The target was the acyl carrier protein from Streptomyces.

Target sequence: MPGTTGQRTESRQAALQDWLTTEIAQLLGTEPQDIDRSAAFGEYGLESISGLTLAAAIEDHLGIEVDPTVVWDHPSIDALATHLIEAQAATS

Starting antibody Fv, numbered sequentially along each chain: VH: QVQLVQSGAEVKKPGASVKVSCKASGYSFTSYSIHWVRQAPGQGLEWMGRIRLYIDDTKYAPRLQDRVTMTRDTSTSTVYMELSSLRSEDTAVYYCARQELPGLGYWGQGTTVTVSS VL: DVVMTQSPLSLPVTLGQPASISCKSSQSLVNILGENLLNWFQQRPGQSPRRLIYEASNRASGVPDRFSGSGSGTDFTLKISRVEAEDVGVYYCMQQFHAPITFGQGTRLEIK

A model of the two together, with the target as the first chain:
């Protein structure tokens, strides 16, 4: 069923965006509801070492290795989540 | 070509420590985590921990965390695993393995550690 | 810790016949992207382990196509379509999703 597959992908993207928002809020010492998911990470002060720490957290959460530069190559929650889902679909 | 070359066999007495080295070559050393896995004679595989190399982030199996330390020397592309307070049950072959995306795709040749009185 | 249970633990097989090994995990191995983080390894006598299958069903580079993996969630299977003499060894499943990483007990494959 084509609609079922699309709904499952959208559900996974939302769950990943929620998780990323929580992780970034923890790194910044703020609340998840204060994070703009479409804003570039640099706009709210995510520094280079925090980007590497986030990449490591993503590796742990997914159980796979990711390129440490992925946070800067896709520099918002929305862009990063889309990339992670699309990259996994392409390599699998 | 990716290679992981481990230090030679060790014989130790109970209560001593052992430090096994794993020298990496053929790839960008800091880009991949190194795991340690051991195998007692005639037994299965036991994960001991892993060291992430692009940040200071090391995880140990809870059963071993009080006795195991993993370190790196970037200038020699070498990872070390040290196990202290050795017991006869620590007699095993110790392997280093490089994290792949996903799995453990490259393994060292193994280092036999024998603990006997 | 996630417990990985293999069956059978001893598997005598006639040359040229199929073999099948079961691996069950005490928790789901599916990550947020829908990937099953279950791997299969072969250890030939006197050698280091060799990766056969990653993500439940993907053959690693250089692994013959007679090896296949299947399953999802908590139930996984490794199959060898036609066993060859070089397949003698111990086979391990490994989960890589939940810390600490854990292995199954191993399945010893022998030619009878």
């Amino acid at each position: 069923m084509p609609g079922t597959t699309g709904q499952r992908t959208e559900s996974r993207q939302a769950a990943l965006q929620d998780w990323l928002t929580t992780e970034i809020a923890q790194l910044l010492g703020t609340e998840p509801q204060d994070i703009d998911r479409s804003a570039a990470f640099g706009e709210y002060g995510l520094e280079s070492i925090s980007g590497l720490t986030l990449a490591a957290a993503i590796e742990d959460h997914l159980g796979i290795e990711v390129d440490p530069t992925v946070v800067w190559d896709h520099p918002s929650i929305d862009a990063l989540a889309t990339h992670l889902i699309e990259a996994q679909a392409a390599t699998s | 070509q990716v290679q992981l070359v481990q230090s030679g066999a060790e014989v130790k007495k109970p209560g001593a420590s052992v430090k096994v080295s794993c020298k990496a070559s053929g790839y960008s050393f800091t880009s991949y985590s190194i795991h340690w896995v051991r195998q007692a004679p005639g037994q299965g595989l036991e994960w001991m921990g892993r060291i992430r190399l692009y940040i200071d982030d090391t995880k140990y199996a809870p059963r071993l965390q009080d006795r195991v330390t993993m370190t790196r020397d970037t200038s020699t592309s070498t990872v070390y695993m040290e196990l202290s307070s050795l017991r006869s049950e620590d007699t095993a072959v110790y392997y280093c393995a490089r994290q792949e995306l996903p799995g453990l795709g490259y393994w060292g040749q193994g280092t036999t550690v024998t603990v006997s009185s | 810790d996630v417990v990985m249970t293999q069956s059978p633990l001893s598997l005598p097989v006639t040359l040229g016949q199929p073999a099948s090994i079961s691996c069950k995990s005490s928790q789901s191995l599916v990550n947020i992207l829908g990937e099953n983080l279950l791997n299969w390894f072969q250890q030939r006598p006197g050698q280091s382990p060799r990766r056969l299958i990653y993500e439940a069903s993907n053959r690693a580079s250089g692994v013959p196509d007679r090896f296949s993996g299947s399953g999802s969630g908590t139930d996984f299977t490794l199959k060898i379509s036609r066993v060859e003499a070089e397949d003698v060894g111990v086979y391990y499943c490994m989960q890589q999703f939940h810390a600490p990483i854990t292995f199954g007990q191993g399945t010893r494959l022998e030619i009878k």

All structures and effects on binding described here were computed, and none was tested by experiment.

## Light-chain E35I

The light-chain E35I mutant was predicted to bind better than the starting design and became the parent, the design on which further replacements were made. In CDR-L1, both glutamate and isoleucine lay against target Q88, although light-chain N31 lost its packing with target L62 in the mutant. The glutamate had formed no salt bridge with the target, so a nonpolar side chain may have covered the same helical surface at a lower cost in desolvation.

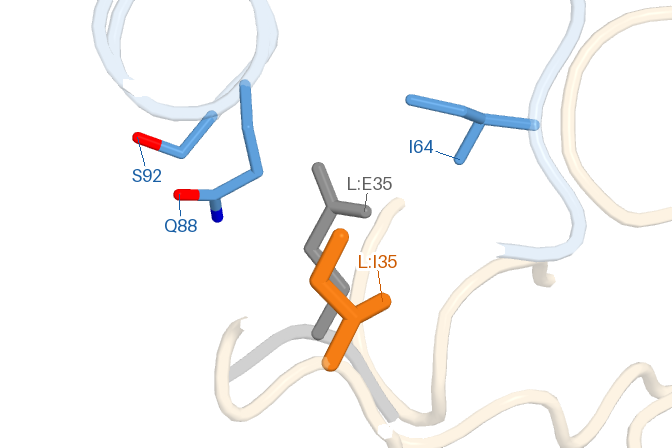
Light-chain E35I beside target I64, Q88 and S92, with the old side chain in gray, the new one in orange and target residues in blue. These views use one predicted model apiece and draw its polar contacts as dashes; only those that persist from model to model count as bonds in the text.

## Light-chain I32W

With light-chain I32W, predicted binding was far weaker, and the parent was retained. The isoleucine, in CDR-L1, had rested against target A15, whereas the mutant could not be placed reliably on the target. The indole may have been too large for the space beside this helix, but no dependable contacts were available to confirm it.

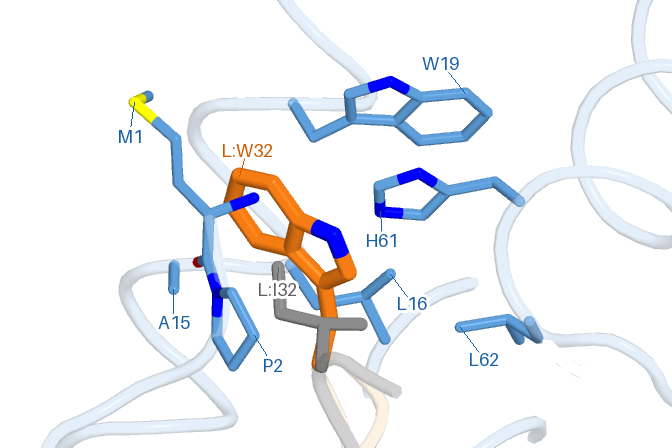
Light-chain I32W with target residues including A15, L16, W19 and H61.

## Heavy-chain L101Y/light-chain I32E

Heavy-chain L101Y/light-chain I32E greatly improved predicted binding, and both replacements were carried forward. In CDR-H3, leucine had only grazed target G63, I64 and E65, while tyrosine packed against E59, I64 and E65 and hydrogen-bonded to E59. Light-chain E32 kept the contact with target A15, extended it to L16 and H61, and formed a hydrogen bond with H61. Glutamate plausibly suited this site because its methylene groups could pack while its carboxylate engaged the histidine.

Nearby, light-chain N31 gained a hydrogen bond to the backbone of target H61 and regained its packing with L62. Salt bridges from heavy-chain R50 to target D60 and from heavy-chain R52 to target E59 were lost. Since the replacements came together, the gain could not be assigned to either.

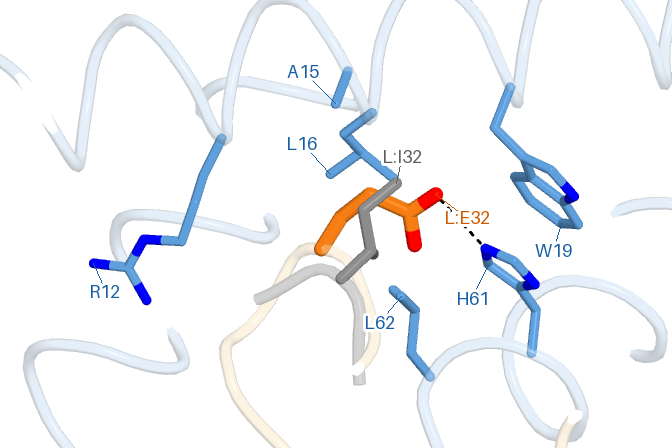
Light-chain I32E with target residues including A15, L16, H61 and L62.

## Heavy-chain Y32H/Q99S

Predicted binding was essentially unchanged by heavy-chain Y32H/Q99S, which was not adopted. The original residues, in CDR-H1 and CDR-H3, had made little or no contact, whereas both new ones hydrogen-bonded to target E65. The binder moved, recovering the salt bridges just lost but giving up the bond between light-chain N31 and the target H61 backbone. These gains and losses may have offset each other.

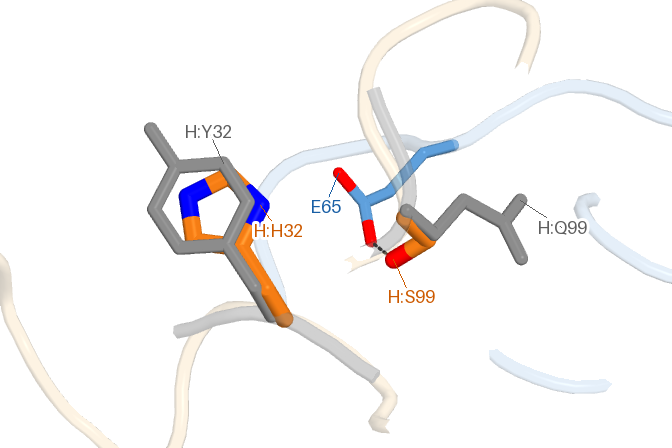
Heavy-chain Y32H/Q99S near target E65, with the parent superimposed on the mutant's pose.

## Heavy-chain I55Y

The modelled interaction became weaker with heavy-chain I55Y, so isoleucine was kept. Both side chains at this CDR-H2 position contacted target L52 and T53, but in the mutant the adjacent heavy-chain Y54 no longer met target A56. The ring thus found no new partner and may have displaced its neighbour.

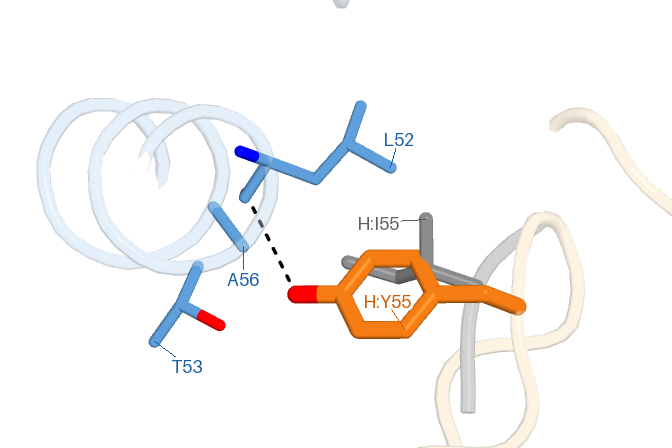
Heavy-chain I55Y beside target L52, T53 and A56, with the parent overlaid on the mutant's pose.

## Heavy-chain Y101F

Heavy-chain Y101F was about level with the parent by the score and was not taken further. Phenylalanine still lay against target E59 and I64, but lacked the hydrogen bond to E59 and the contact with E65. The tyrosine hydroxyl therefore appeared to contribute little, perhaps because its bond merely replaced one to water.

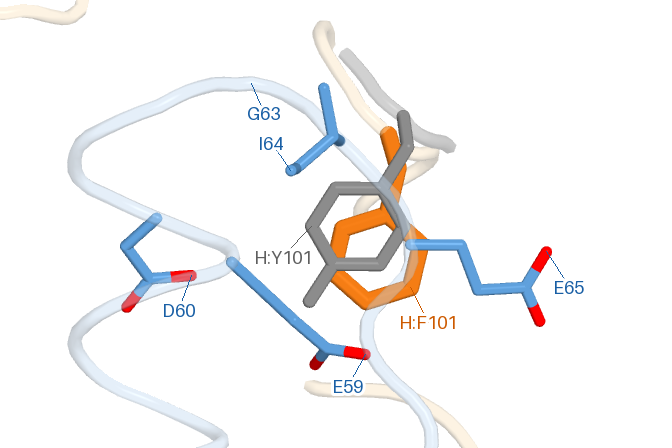
Heavy-chain Y101F with target E59, D60, G63, I64 and E65.

## Heavy-chain R52N/Y101S

The heavy-chain R52N/Y101S mutant was predicted to bind about as well as the parent, which stayed in place. Asparagine in CDR-H2 lost the arginine's salt bridge with target D60 and only brushed A56. Serine kept contact with target I64 and E65 but not E59. Meanwhile, heavy-chain R50 paired with target D60 and light-chain I35 met target Q88, which may have compensated for the shorter side chains.

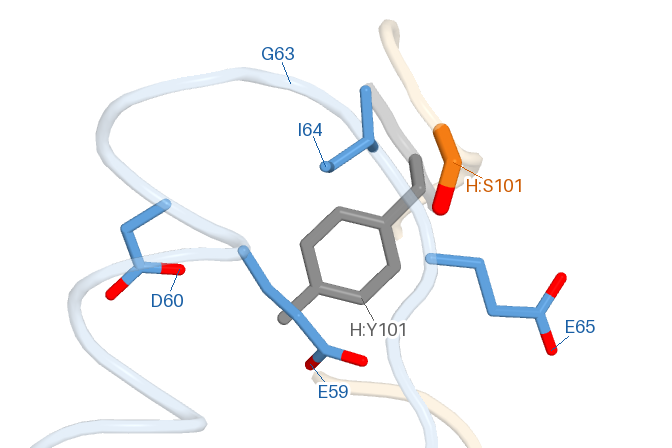
Heavy-chain Y101S with target E59, D60, G63, I64 and E65.

## Light-chain N31E

Light-chain N31E sharply reduced predicted binding and was discarded. This CDR-L1 asparagine had hydrogen-bonded to the backbone of target H61 and L62, at the end of a helix, and packed against L62. No trustworthy arrangement emerged for the mutant. An amide can donate hydrogen bonds to the free carbonyls at a helix end, whereas a carboxylate would be repelled by them, a likely reason for the loss.

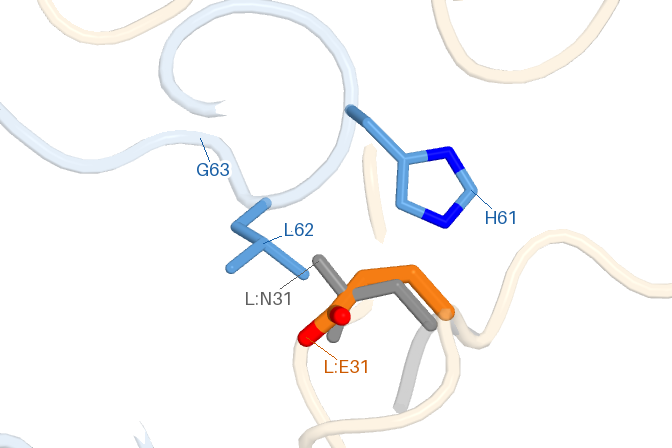
Light-chain N31E near target H61, L62 and G63, with the mutant superimposed on the parent's pose.

## Heavy-chain Y101V/light-chain E32F

Heavy-chain Y101V/light-chain E32F was far inferior by the score, and neither replacement was kept. Valine retained target I64 and E65 but lost E59. Phenylalanine touched target A15 and H61 without the glutamate's hydrogen bond or its contact with L16. The binder also shifted, separating light-chain N31 from the target H61 backbone and light-chain L33 from target I64. Earlier tolerance at heavy-chain position 101 made the phenylalanine the more likely cause, although this mutant did not isolate it.

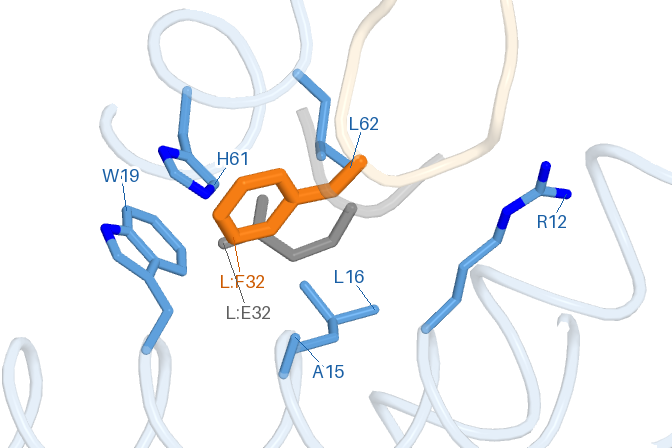
Light-chain E32F with target residues including A15, L16, W19 and H61.

## Light-chain E32W

The modelled interaction was much weaker with light-chain E32W, and glutamate was retained. The parent's contacts with target A15, L16 and H61 gave way to a complex too uncertain to interpret. Tryptophan had now fared poorly in place of both isoleucine and glutamate, suggesting a limit on size in addition to any lost hydrogen bond.

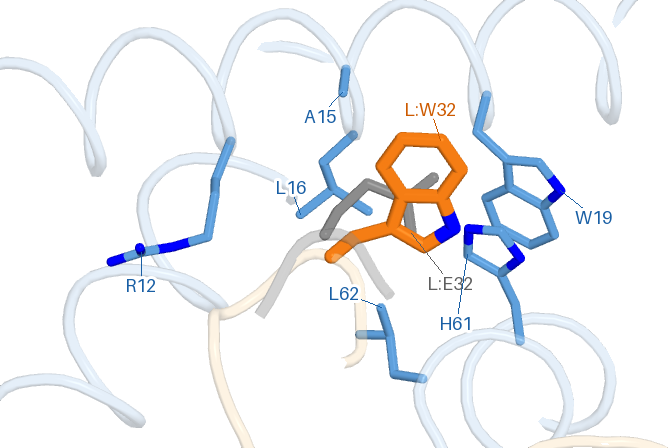
Light-chain E32W with target residues including R12, A15, L16 and H61.

## Light-chain E55S

Light-chain E55S left predicted binding much as it was, and the parent stood. The CDR-L2 glutamate had scarcely reached target G63, and serine made no consistent contact. Although heavy-chain I55 lost its contact with target L52, the result was consistent with a peripheral role for the replaced residue.

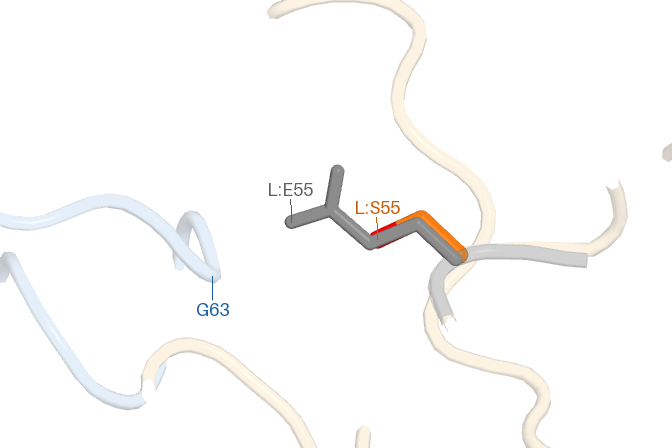
Light-chain E55S near target G63.

## Light-chain G34T

The light-chain G34T mutant was predicted to bind worse and was set aside. Glycine had made no stable contact, and threonine only skimmed target R12. Elsewhere in CDR-L1, N31 lost its bond to the target H61 backbone and E32 lost contact with target L16. Recovered salt bridges from heavy-chain R50 and R52 evidently did not make up the difference. Glycine may have allowed a loop conformation that a β-branched residue could not readily adopt.

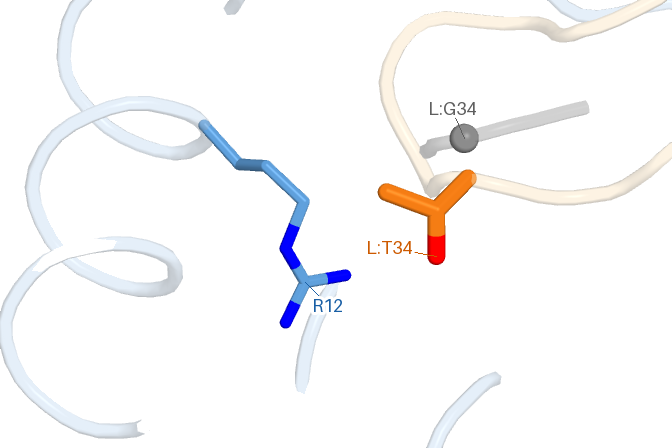
Light-chain G34T near target R12.

## Light-chain L33Y/L37V

Predicted binding was greatly reduced by light-chain L33Y/L37V, so both CDR-L1 leucines were kept. Light-chain L33 had nestled among target L62, I64, I85 and Q88. Tyrosine kept L62 and I85 but reached toward R12, A15, L16 and H61, hydrogen-bonding to H61 and, through the backbone, to R12. Valine packed against target G63 and I64, where its predecessor had made only glancing contacts.

The binder moved, however, and light-chain N31 lost its bond to target H61 and its packing with L62, while light-chain E32 left target A15. The new contacts may have come at the expense of the loop's fit, though neither replacement could be blamed alone.

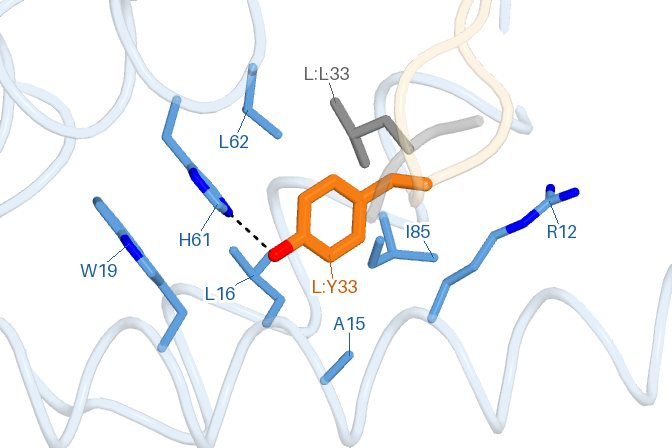
Light-chain L33Y with target residues including R12, H61, L62 and I85.

## Light-chain N31T

With light-chain N31T, the design was far inferior to the parent by the score and was dropped. Asparagine had held the backbone of target H61 and L62, whereas the mutant had no well-defined placement. Threonine is neutral, so charge alone could not explain the sensitivity of this position. Together with N31E, the result suggested that both the reach and the hydrogen-bond donation of the amide mattered.

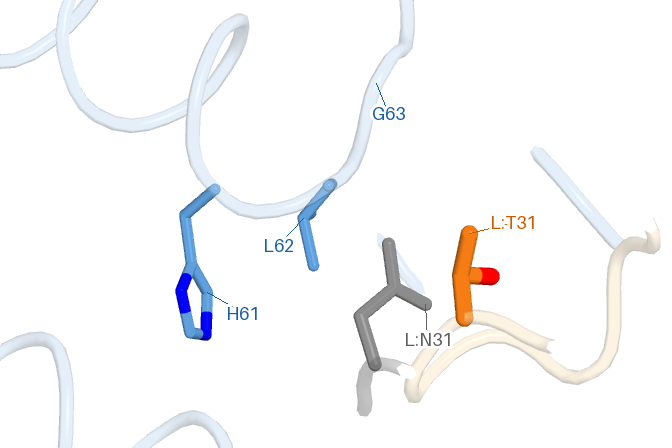
Light-chain N31T with target H61, L62 and G63.

## Heavy-chain Q99S/Y101R

Heavy-chain Q99S/Y101R made no clear difference to predicted binding, and the parent remained. Serine again hydrogen-bonded to target E65, whereas glutamine had only brushed D60. Arginine gave up the tyrosine's packing and hydrogen bond for marginal contact with target E65 and T91. The binder shifted, and restored salt bridges from heavy-chain R50 and R52 may have helped to balance losses that included the bond from light-chain N31 to target H61.

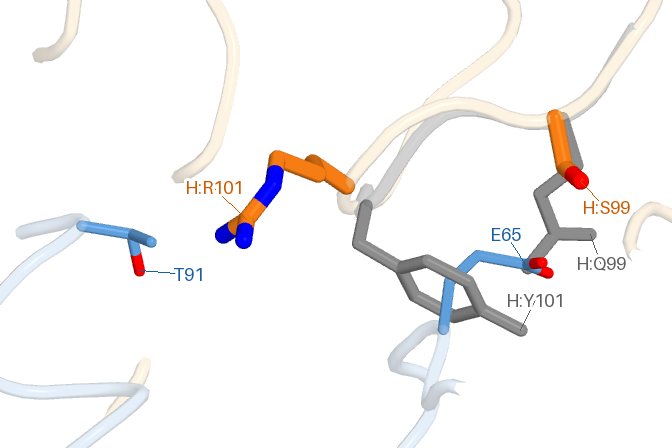
Heavy-chain Q99S/Y101R near target E65 and T91, with the parent overlaid on the mutant's pose.

## Heavy-chain S31K/Y54I

Predicted binding was stronger with heavy-chain S31K/Y54I, which became the new parent. In CDR-H1, serine had lacked a consistent partner, whereas the longer, positively charged lysine formed a salt bridge with target E65. In CDR-H2, the tyrosine's contact with target A56 was exchanged for nonpolar packing between isoleucine and target P68. Heavy-chain Y101 also gained a hydrogen bond to target D60. Both replacements plausibly complemented the target loop bearing E65 and P68, but their contributions were not separated.

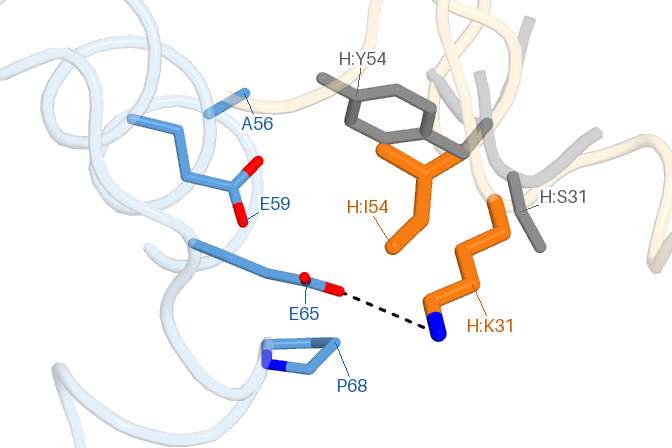
Heavy-chain S31K/Y54I with target A56, E59, E65 and P68.

## The resulting design

The best design combined heavy-chain S31K/Y54I/L101Y with light-chain I32E/E35I. It was predicted to bind far better than the starting design, and its interface was modelled with confidence.

Final sequence: VH: QVQLVQSGAEVKKPGASVKVSCKASGYSFTKYSIHWVRQAPGQGLEWMGRIRLIIDDTKYAPRLQDRVTMTRDTSTSTVYMELSSLRSEDTAVYYCARQEYPGLGYWGQGTTVTVSS VL: DVVMTQSPLSLPVTLGQPASISCKSSQSLVNELGINLLNWFQQRPGQSPRRLIYEASNRASGVPDRFSGSGSGTDFTLKISRVEAEDVGVYYCMQQFHAPITFGQGTRLEIK

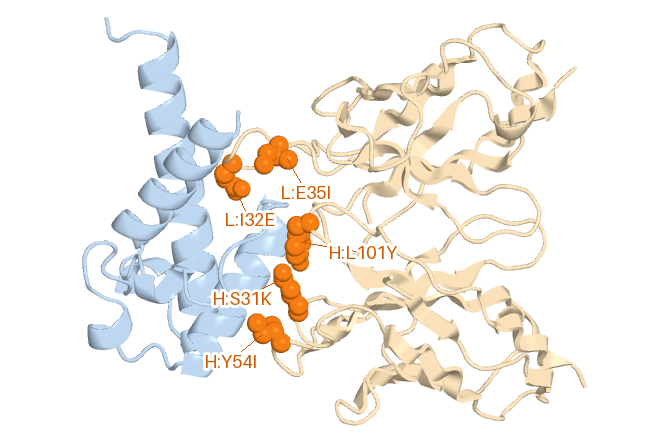
The final complex, with the target in pale blue, the binder in pale orange and side chains that differ from the start as orange spheres.

The predictions favored a closely fitted CDR-L1 around target H61 and L62. In the light chain, this meant asparagine at position 31 to bond with the target backbone, glutamate at 32 beside target H61, glycine at 34, and isoleucine rather than glutamate at 35. Leucines at 33 and 37, tested only together, covered the largely nonpolar surface around target L62.

In the heavy chain, the predictions favored lysine at 31 opposite target E65 together with isoleucine at 54 against target P68, and isoleucine rather than tyrosine at 55. Arginine at 52 paired with target D60 and tyrosine at 101 covered target I64 and its neighbours, but both appeared replaceable. Further hydrogen bonds or salt bridges brought no predicted benefit when CDR-L1 lost contacts at the same time. The changes most to be avoided, according to the models, lay in that loop: exchanging N31 for glutamate or threonine, placing a bulky aromatic residue at 32, or introducing L33Y/L37V.